User: The target is the RelE protein from Nitrosopumilaceae: MKWTAIWSPRAQIELDKLPPEDIKRILKKTDDVEENPFLYLERLINSPFFKFRVGYYRIIVDVVNDKLMLHLLKVKKRSRVYD
The starting minibinder is: NENEYAEGETPEQIREKIRTMKKVKKLIRILEKKGYVDEVDQFEDIYDVLDELSAKRVERIYKGLESFVKDLLSQ

Predicted structure:
């Protein structure tokens, strides 16, 4: 089963601001997620949203229409354990 | 999805969405005060994408989050 990741315009801007090494890691992980999304995706409580992690980053994902599309909406740093 | 993301929203729809987003923040504050750290973290991730969504969808999401908090606090 093949999933396609689509970066929202806002998320693309957020990604482009990151250090090049972090961009590379995120894009490589996104390829892995496309191949087997539910191995990596964690559901956010009582919502249609998921996240996956890449180092200190998390990417917020929307699965809206069951068409094997992953809408990447947000790139953010993970909160510290004590937040 | 033509009704999933914010597109061509009227001023009233935008105001309604802002009101609903404030209600989600209130849920987060309740969870913070109660020490539900993991739930706060997840709710904040959800909150951060709400402005990209249609007002109608934000309302549906809020209802789910409200229900979760009510159930959690009743345990």
């Amino acid at each position: 089963m093949k999933w396609t990741a689509i970066w929202s315009p806002r998320a693309q801007i957020e990604l482009d601001k990151l250090p090049p090494e972090d961009i590379k890691r995120i894009l490589k992980k996104t390829d892995d997620v496309e191949e087997n999304p539910f191995l990596y995706l964690e559901r956010l409580i009582n919502s249609p949203f998921f996240k996956f992690r890449v180092g200190y980053y998390r990417i917020i994902v929307d699965v809206v229409n069951d068409k094997l599309m992953l809408h990447l909406l947000k790139v953010k740093k993970r909160s510290r354990v004590y937040d | 999805n033509e009704n999933e993301y914010a597109e061509g929203e009227t001023p009233e729809q935008i105001r309604e969405k802002i009101r609903t987003m404030k209600k989600v923040k209130k849920l987060i504050r309740i969870l913070e005060k109660k020490g539900y750290v993991d739930e706060v973290d997840q709710f904040e991730d959800i909150y951060d994408v709400l402005d990209e969504l249609s007002a109608k969808r934000v309302e549906r999401i809020y209802k789910g989050l409200e229900s979760f908090v009510k159930d959690l606090l009743s345990q």
Where do they meet?

Model: The binder's second and third helices lie against a target loop, Leu44 to Phe49, and the neighbouring strands. There the target offers hydrophobic Ile60 and Leu73, acidic Asp62, and basic Arg58, Lys74 and Lys76, with Arg10 on a nearby helix. Every structure and outcome discussed here is computed, not measured.

User: Binder Asp41 forms a salt bridge with target Arg58. How does D41E rate as a change to binding?

Model: Most likely neutral, by the prediction. Glu41 packs against target Arg58 without the salt bridge, which suggests that this pairing matters little. The starting sequence remains the working design.

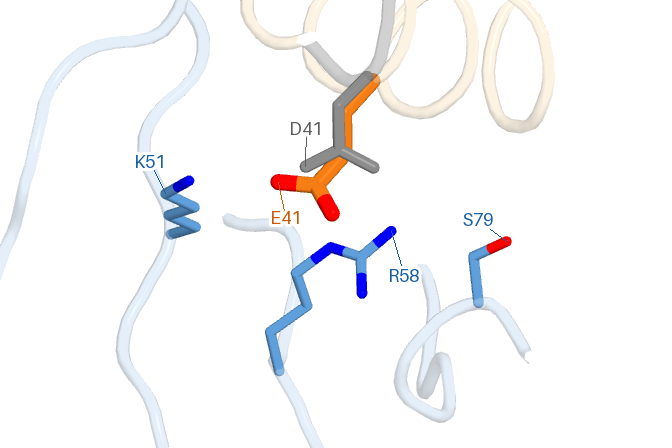
D41E near target Lys51, Arg58 and Ser79, with the old side chain gray, the new one orange and target residues blue. Only one of the repeated predictions is pictured each time, with dashes for its possible hydrogen bonds; only those that persist from model to model count as bonds in the text.

User: Binder Tyr5 hydrogen-bonds to target Asp62 and His71 and packs against His71 and Leu73. Is Y5F a stronger or weaker candidate?

Model: Weaker, the prediction suggests, so Tyr5 stays. Phe5 makes no lasting target contact, although binder Val49 gains packing on target Lys74. The hydroxyl probably helps hold the ring in place.

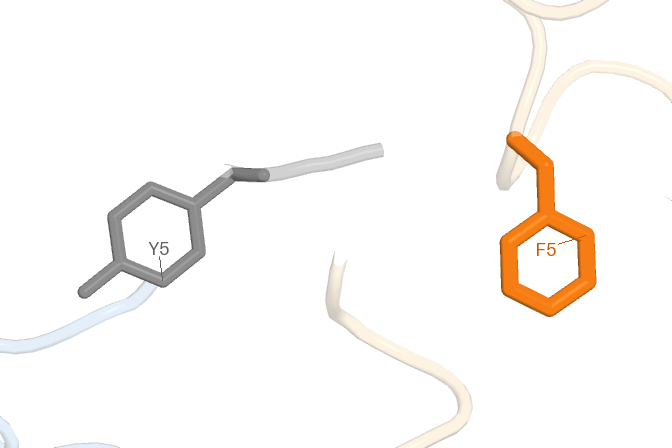
Y5F, with the old binder laid onto the new pose and no target residue close enough to draw.

User: Binder Leu65 only grazes target Ile45. Could L65M cost some grip?

Model: No, the predicted grip stays as before. Met65 has no persistent contact, and there was probably little to lose. Leu65 is kept.

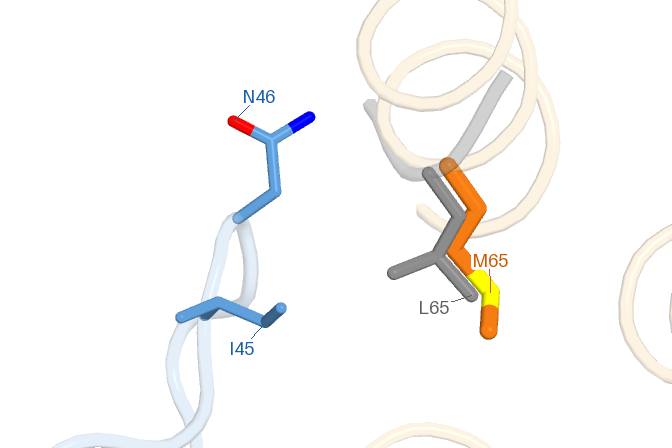
L65M beside target Ile45 and Asn46.

User: Binder Gln42 packs against target Leu44 and Ile45 and hydrogen-bonds to the Ile45 backbone. Imagine Q42I: how would affinity compare?

Model: Predicted affinity is far lower, and the mutation is dropped. Ile42 retains the packing but cannot make that hydrogen bond, which probably pins the target loop. The bond from binder Tyr5 to target His71 also goes, as does binder Glu39's packing on target Ile45.

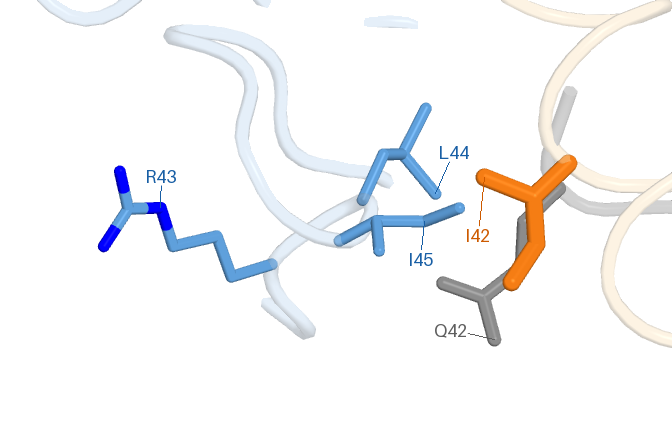
Q42I against target Arg43, Leu44 and Ile45.

User: Binder Ile61 rests on target Phe49. How would you rate I61K?

Model: Very harmful, according to the prediction, so Ile61 stays. Lys61 leaves target Phe49 and just brushes Ser47 and Pro48. Binder Glu52 gains a hydrogen bond to target Ser8, while binder Glu39 loses target Ile45. A charged side chain seems a poor cover for the aromatic ring.

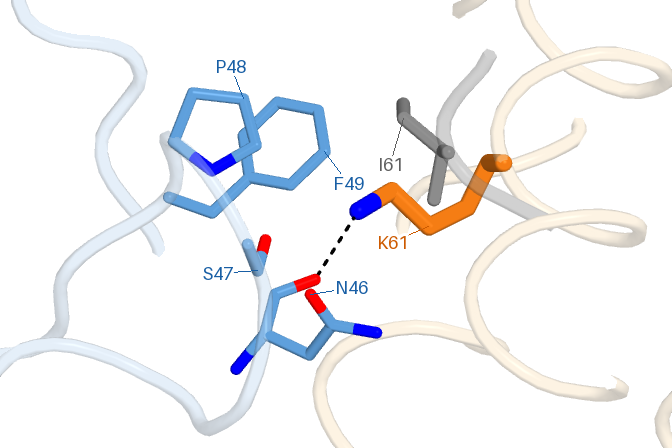
I61K near target Ser47, Pro48 and Phe49.

User: Binder Glu52 packs against target Arg10 and forms a salt bridge with it. Would E52Q be stronger or weaker?

Model: Stronger, it seems from the model, and this variant becomes the working design. Gln52 gives up the salt bridge, still packs on target Arg10, and hydrogen-bonds to target Ser8 and the Leu73 backbone. Unlike a carboxylate, an amide can donate hydrogen bonds, which may suit this strand edge.

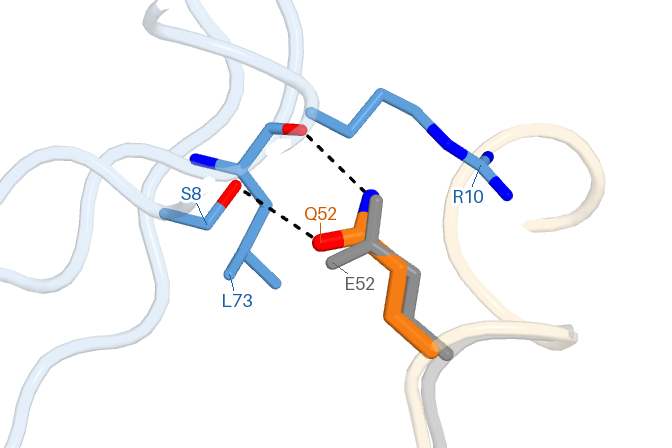
E52Q among target Ser8, Arg10 and Leu73.

User: Binder Ile46 packs against target Leu44, Ser47 and Phe49. Could I46H loosen the grip?

Model: Yes, the predicted grip loosens greatly, so Ile46 stays. His46 packs on target Leu44 and Ser47 and hydrogen-bonds to Ser47 and the Ile45 backbone, but loses Phe49. Binder Gln42 also loses packing on target Leu44, and binder Phe43 on target Ile45. The new polar bonds apparently cannot replace the hydrophobic fit.

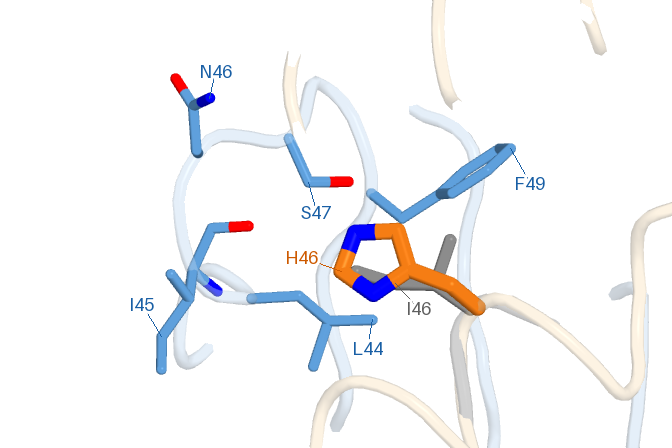
I46H against the target loop, including Leu44, Ile45, Ser47 and Phe49.

User: Binder Val37 has no regular contact with the target. What would affinity be with V37P?

Model: Roughly unchanged in the prediction. Pro37 makes no regular contact either. Proline can disrupt helices, but this position seems to tolerate it. Val37 is retained.

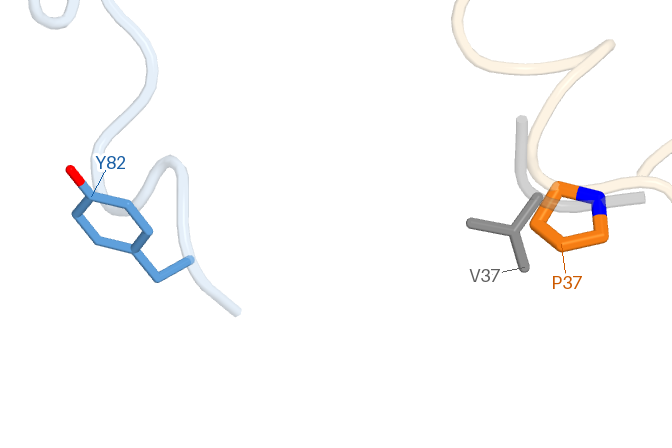
V37P with target Tyr82.

User: In the working design, binder Ile61 touches target Pro48 as well as Phe49. How does I61L rate?

Model: Neutral, the model suggests, and it is not adopted. Leu61 keeps those contacts, though binder Ile46 loses target Ser47. Given the lysine result, hydrophobic character probably matters more here than exact branching.

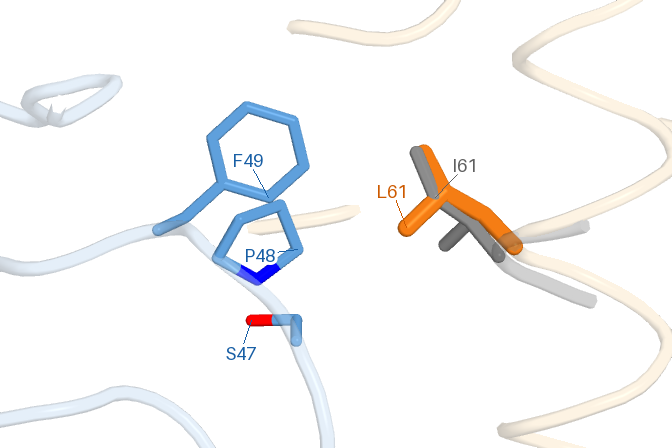
I61L beside target Ser47, Pro48 and Phe49.

User: Binder Phe43 packs on target Ile45. Is F43Y a stronger or weaker candidate?

Model: Neither; it is predicted to be equivalent, so Phe43 stays. Tyr43 only skims target Ile45, and binder Tyr5 loses its hydrogen bond to target His71. Neither contact appears decisive.

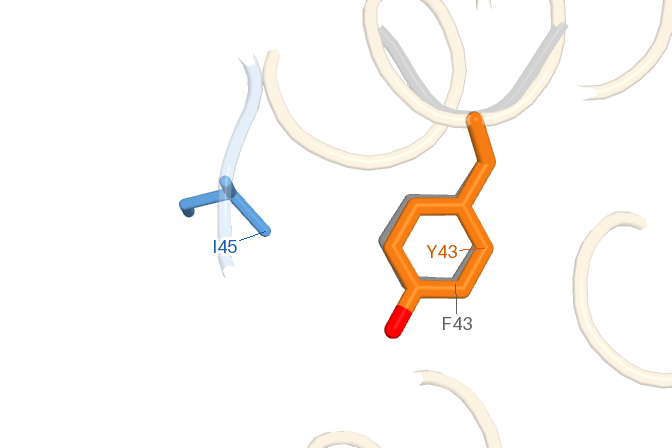
F43Y next to target Ile45.

User: Binder Asp45 packs against target Arg58 and Ile60, with salt bridges to Arg58 and Lys76. Could D45W cost grip?

Model: Yes, the modelled grip loosens, and Asp45 stays. Trp45 preserves the packing but not the salt bridges. Binder Val49 gains target Lys74, while binder Tyr5 loses target Leu73. This basic patch probably prefers a negative charge to extra bulk.

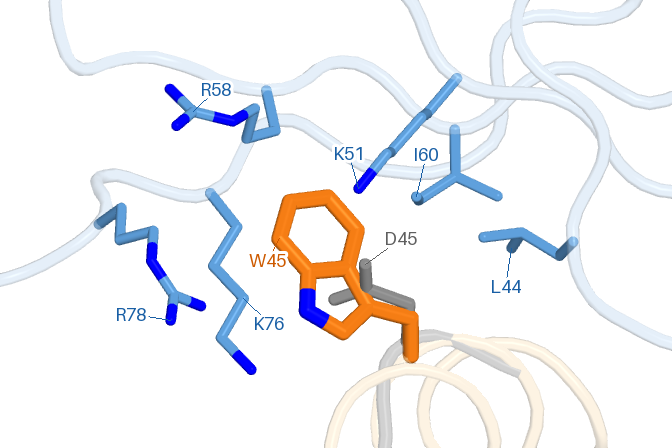
D45W near target Leu44, Arg58, Ile60 and Lys76.

User: Binder Arg57 forms a salt bridge with target Asp62. With R57K, how would affinity compare?

Model: Predicted affinity is lower, so Arg57 remains. Lys57 makes the same salt bridge, so the contacts do not explain the drop. Arginine's broad, flat end may simply fit better.

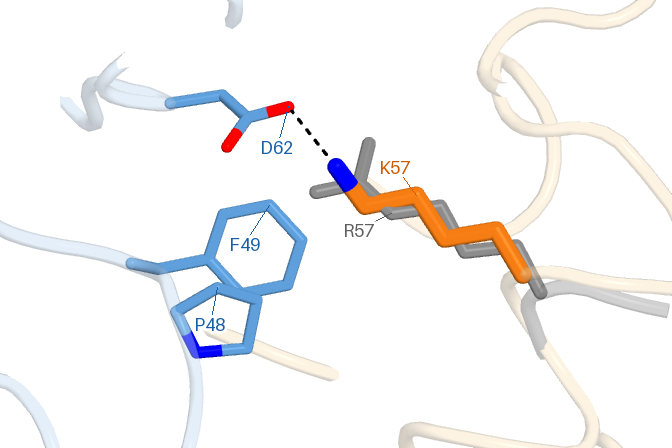
R57K near target Pro48, Phe49 and Asp62.

User: Binder Asp41 still pairs with target Arg58. How does D41E rate with binder Gln52 in place?

Model: Again most likely neutral in the model, and not adopted. Here Glu41 packs on target Arg58 and keeps the salt bridge, yet the extra reach brings no evident benefit.

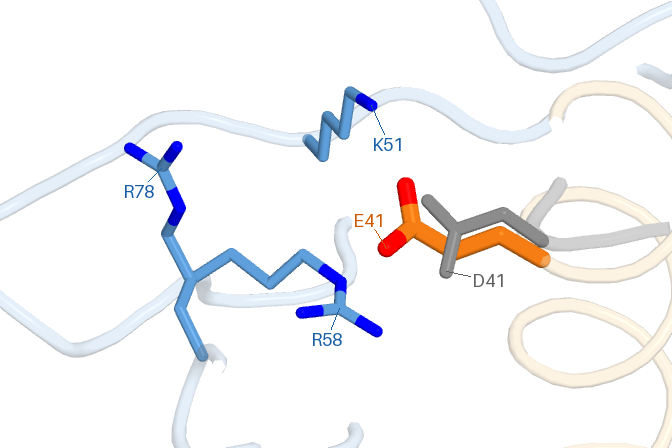
D41E with target Lys51, Arg58 and Arg78.

User: Would D41S, replacing that same partner of target Arg58, be stronger or weaker?

Model: Neither; the prediction is about level, and Asp41 stays. Ser41 hardly reaches target Arg58. This salt bridge looks dispensable, perhaps because binder Asp45 also pairs with that arginine.

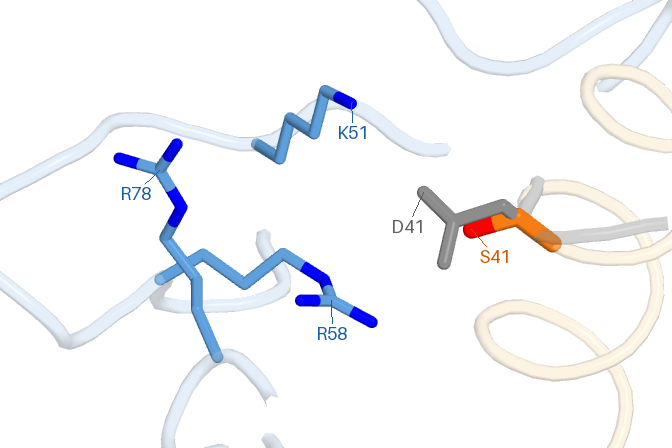
D41S with target Lys51, Arg58 and Arg78.

User: Binder Leu53, in the loop between the second and third helices, packs on target Phe49. Could L53Q cost grip?

Model: No, the predicted grip tightens, and the working design now carries E52Q/L53Q. Gln53 still packs on target Phe49. New packing appears elsewhere: binder Asp45 on target Leu44, binder Gln52 on target Leu73, and binder Arg57 on target Pro48. Glutamine may let its neighbours settle closer to the target.

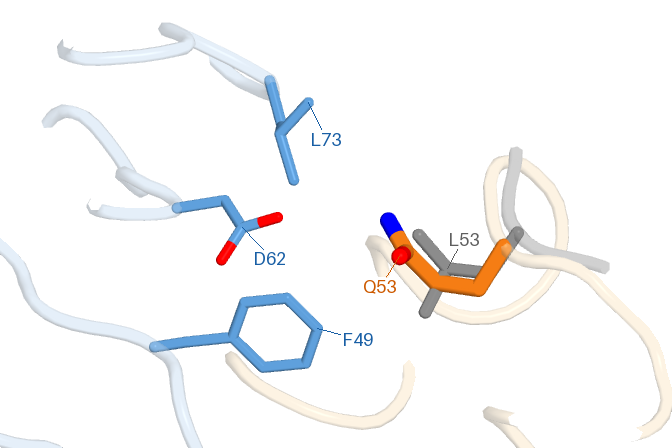
L53Q near target Phe49, Asp62 and Leu73.

User: Binder Arg57 now touches target Pro48 besides pairing with Asp62. Imagine R57L: how would affinity compare?

Model: The computed affinity is lower, so Arg57 is kept. Leu57 has no lasting target contact, and binder Gln52 loses its packing on target Leu73. Since lysine also falls short, the position probably needs arginine's reach and shape along with its charge.

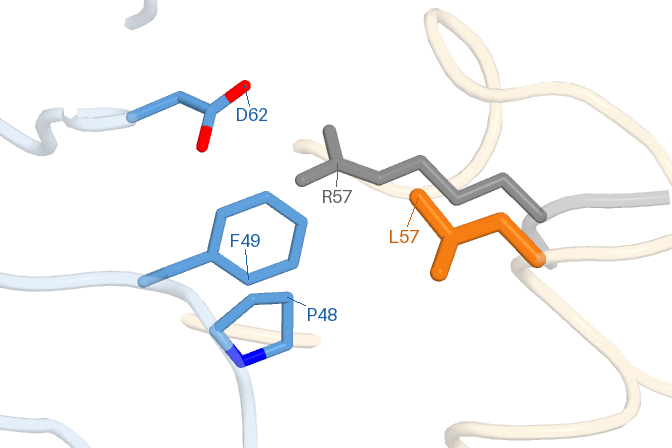
R57L near target Pro48, Phe49 and Asp62.

User: Binder Gln42 still packs on target Leu44 and Ile45 and bonds to the Ile45 backbone. How do you rate Q42E?

Model: Harmful, the prediction indicates, so Gln42 stays. Glu42 keeps those contacts and adds a salt bridge to target Lys51, while binder Asp45 loses target Leu44. The contacts do not clearly explain this, though partly burying a charge may be costly. Alongside the isoleucine result, it points to a preference for a neutral, polar side chain.

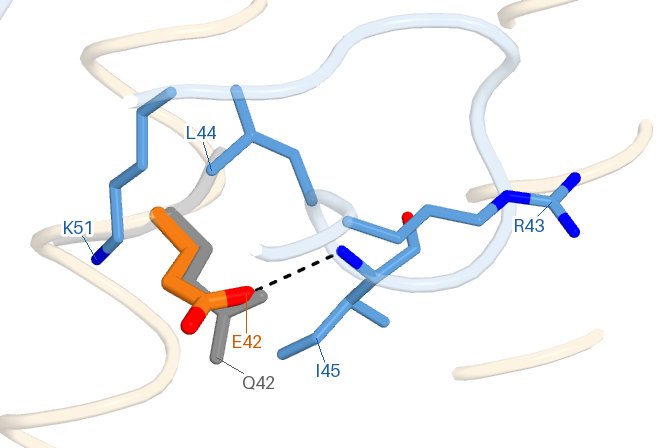
Q42E near target Leu44, Ile45 and Lys51.

User: The backbone of binder Gly64 hydrogen-bonds to target Asn46. Is G64A a stronger or weaker candidate?

Model: Neither; it is modelled as equivalent, and Gly64 stays. Ala64 keeps the bond and adds packing on target Asn46. There seems to be room for a methyl group but little reward.

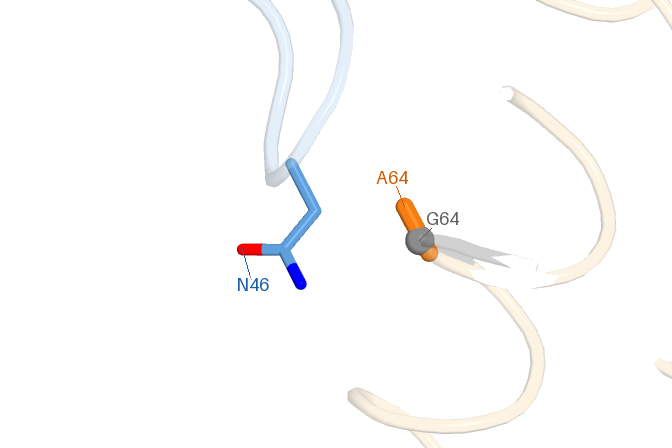
G64A beside target Asn46.

User: Which design comes out best overall?

Model: The E52Q/L53Q variant, which is predicted to bind far better than the start, with a confidently modelled interface. Its sequence is: NENEYAEGETPEQIREKIRTMKKVKKLIRILEKKGYVDEVDQFEDIYDVLDQQSAKRVERIYKGLESFVKDLLSQ

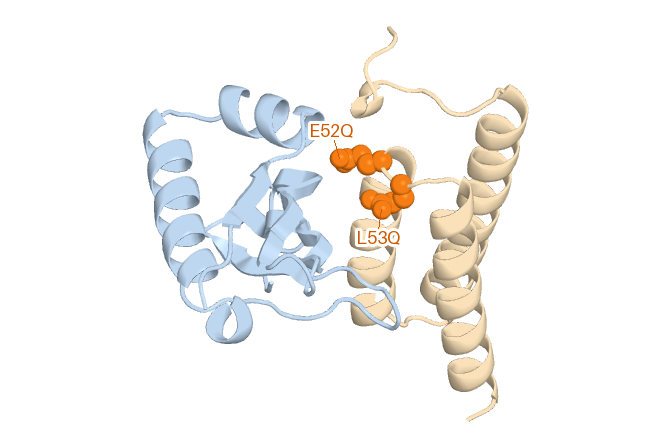
The final complex, with the target pale blue, the binder pale orange and the side chains that differ from the start as orange spheres.

User: What does this target want from a binder?

Model: The predictions favor hydrophobic cover for the target's loop around Phe49: isoleucine at binder position 46, and isoleucine or leucine at 61. Binder Val49 and Phe68 add packing, though neither is varied here. They favor glutamine at binder positions 42 and 52, where it bonds to the target backbone, and at 53, beside target Phe49.

The favored charges are binder Asp45, facing target Arg58 and Lys76, and binder Arg57, facing target Asp62. Binder Tyr5 is preferred to phenylalanine in the starting design, although it is not among the final design's contacts. Binder positions 37, 41, 43, 64 and 65 tolerate the mutations tried.

The predictions argue against histidine at binder position 46, a charge at 42 or 61, and hydrophobic replacements for binder Gln42, Asp45 or Arg57. They also caution against judging by salt bridges alone: Q42E adds one and fares worse, while E52Q gives one up and fares better.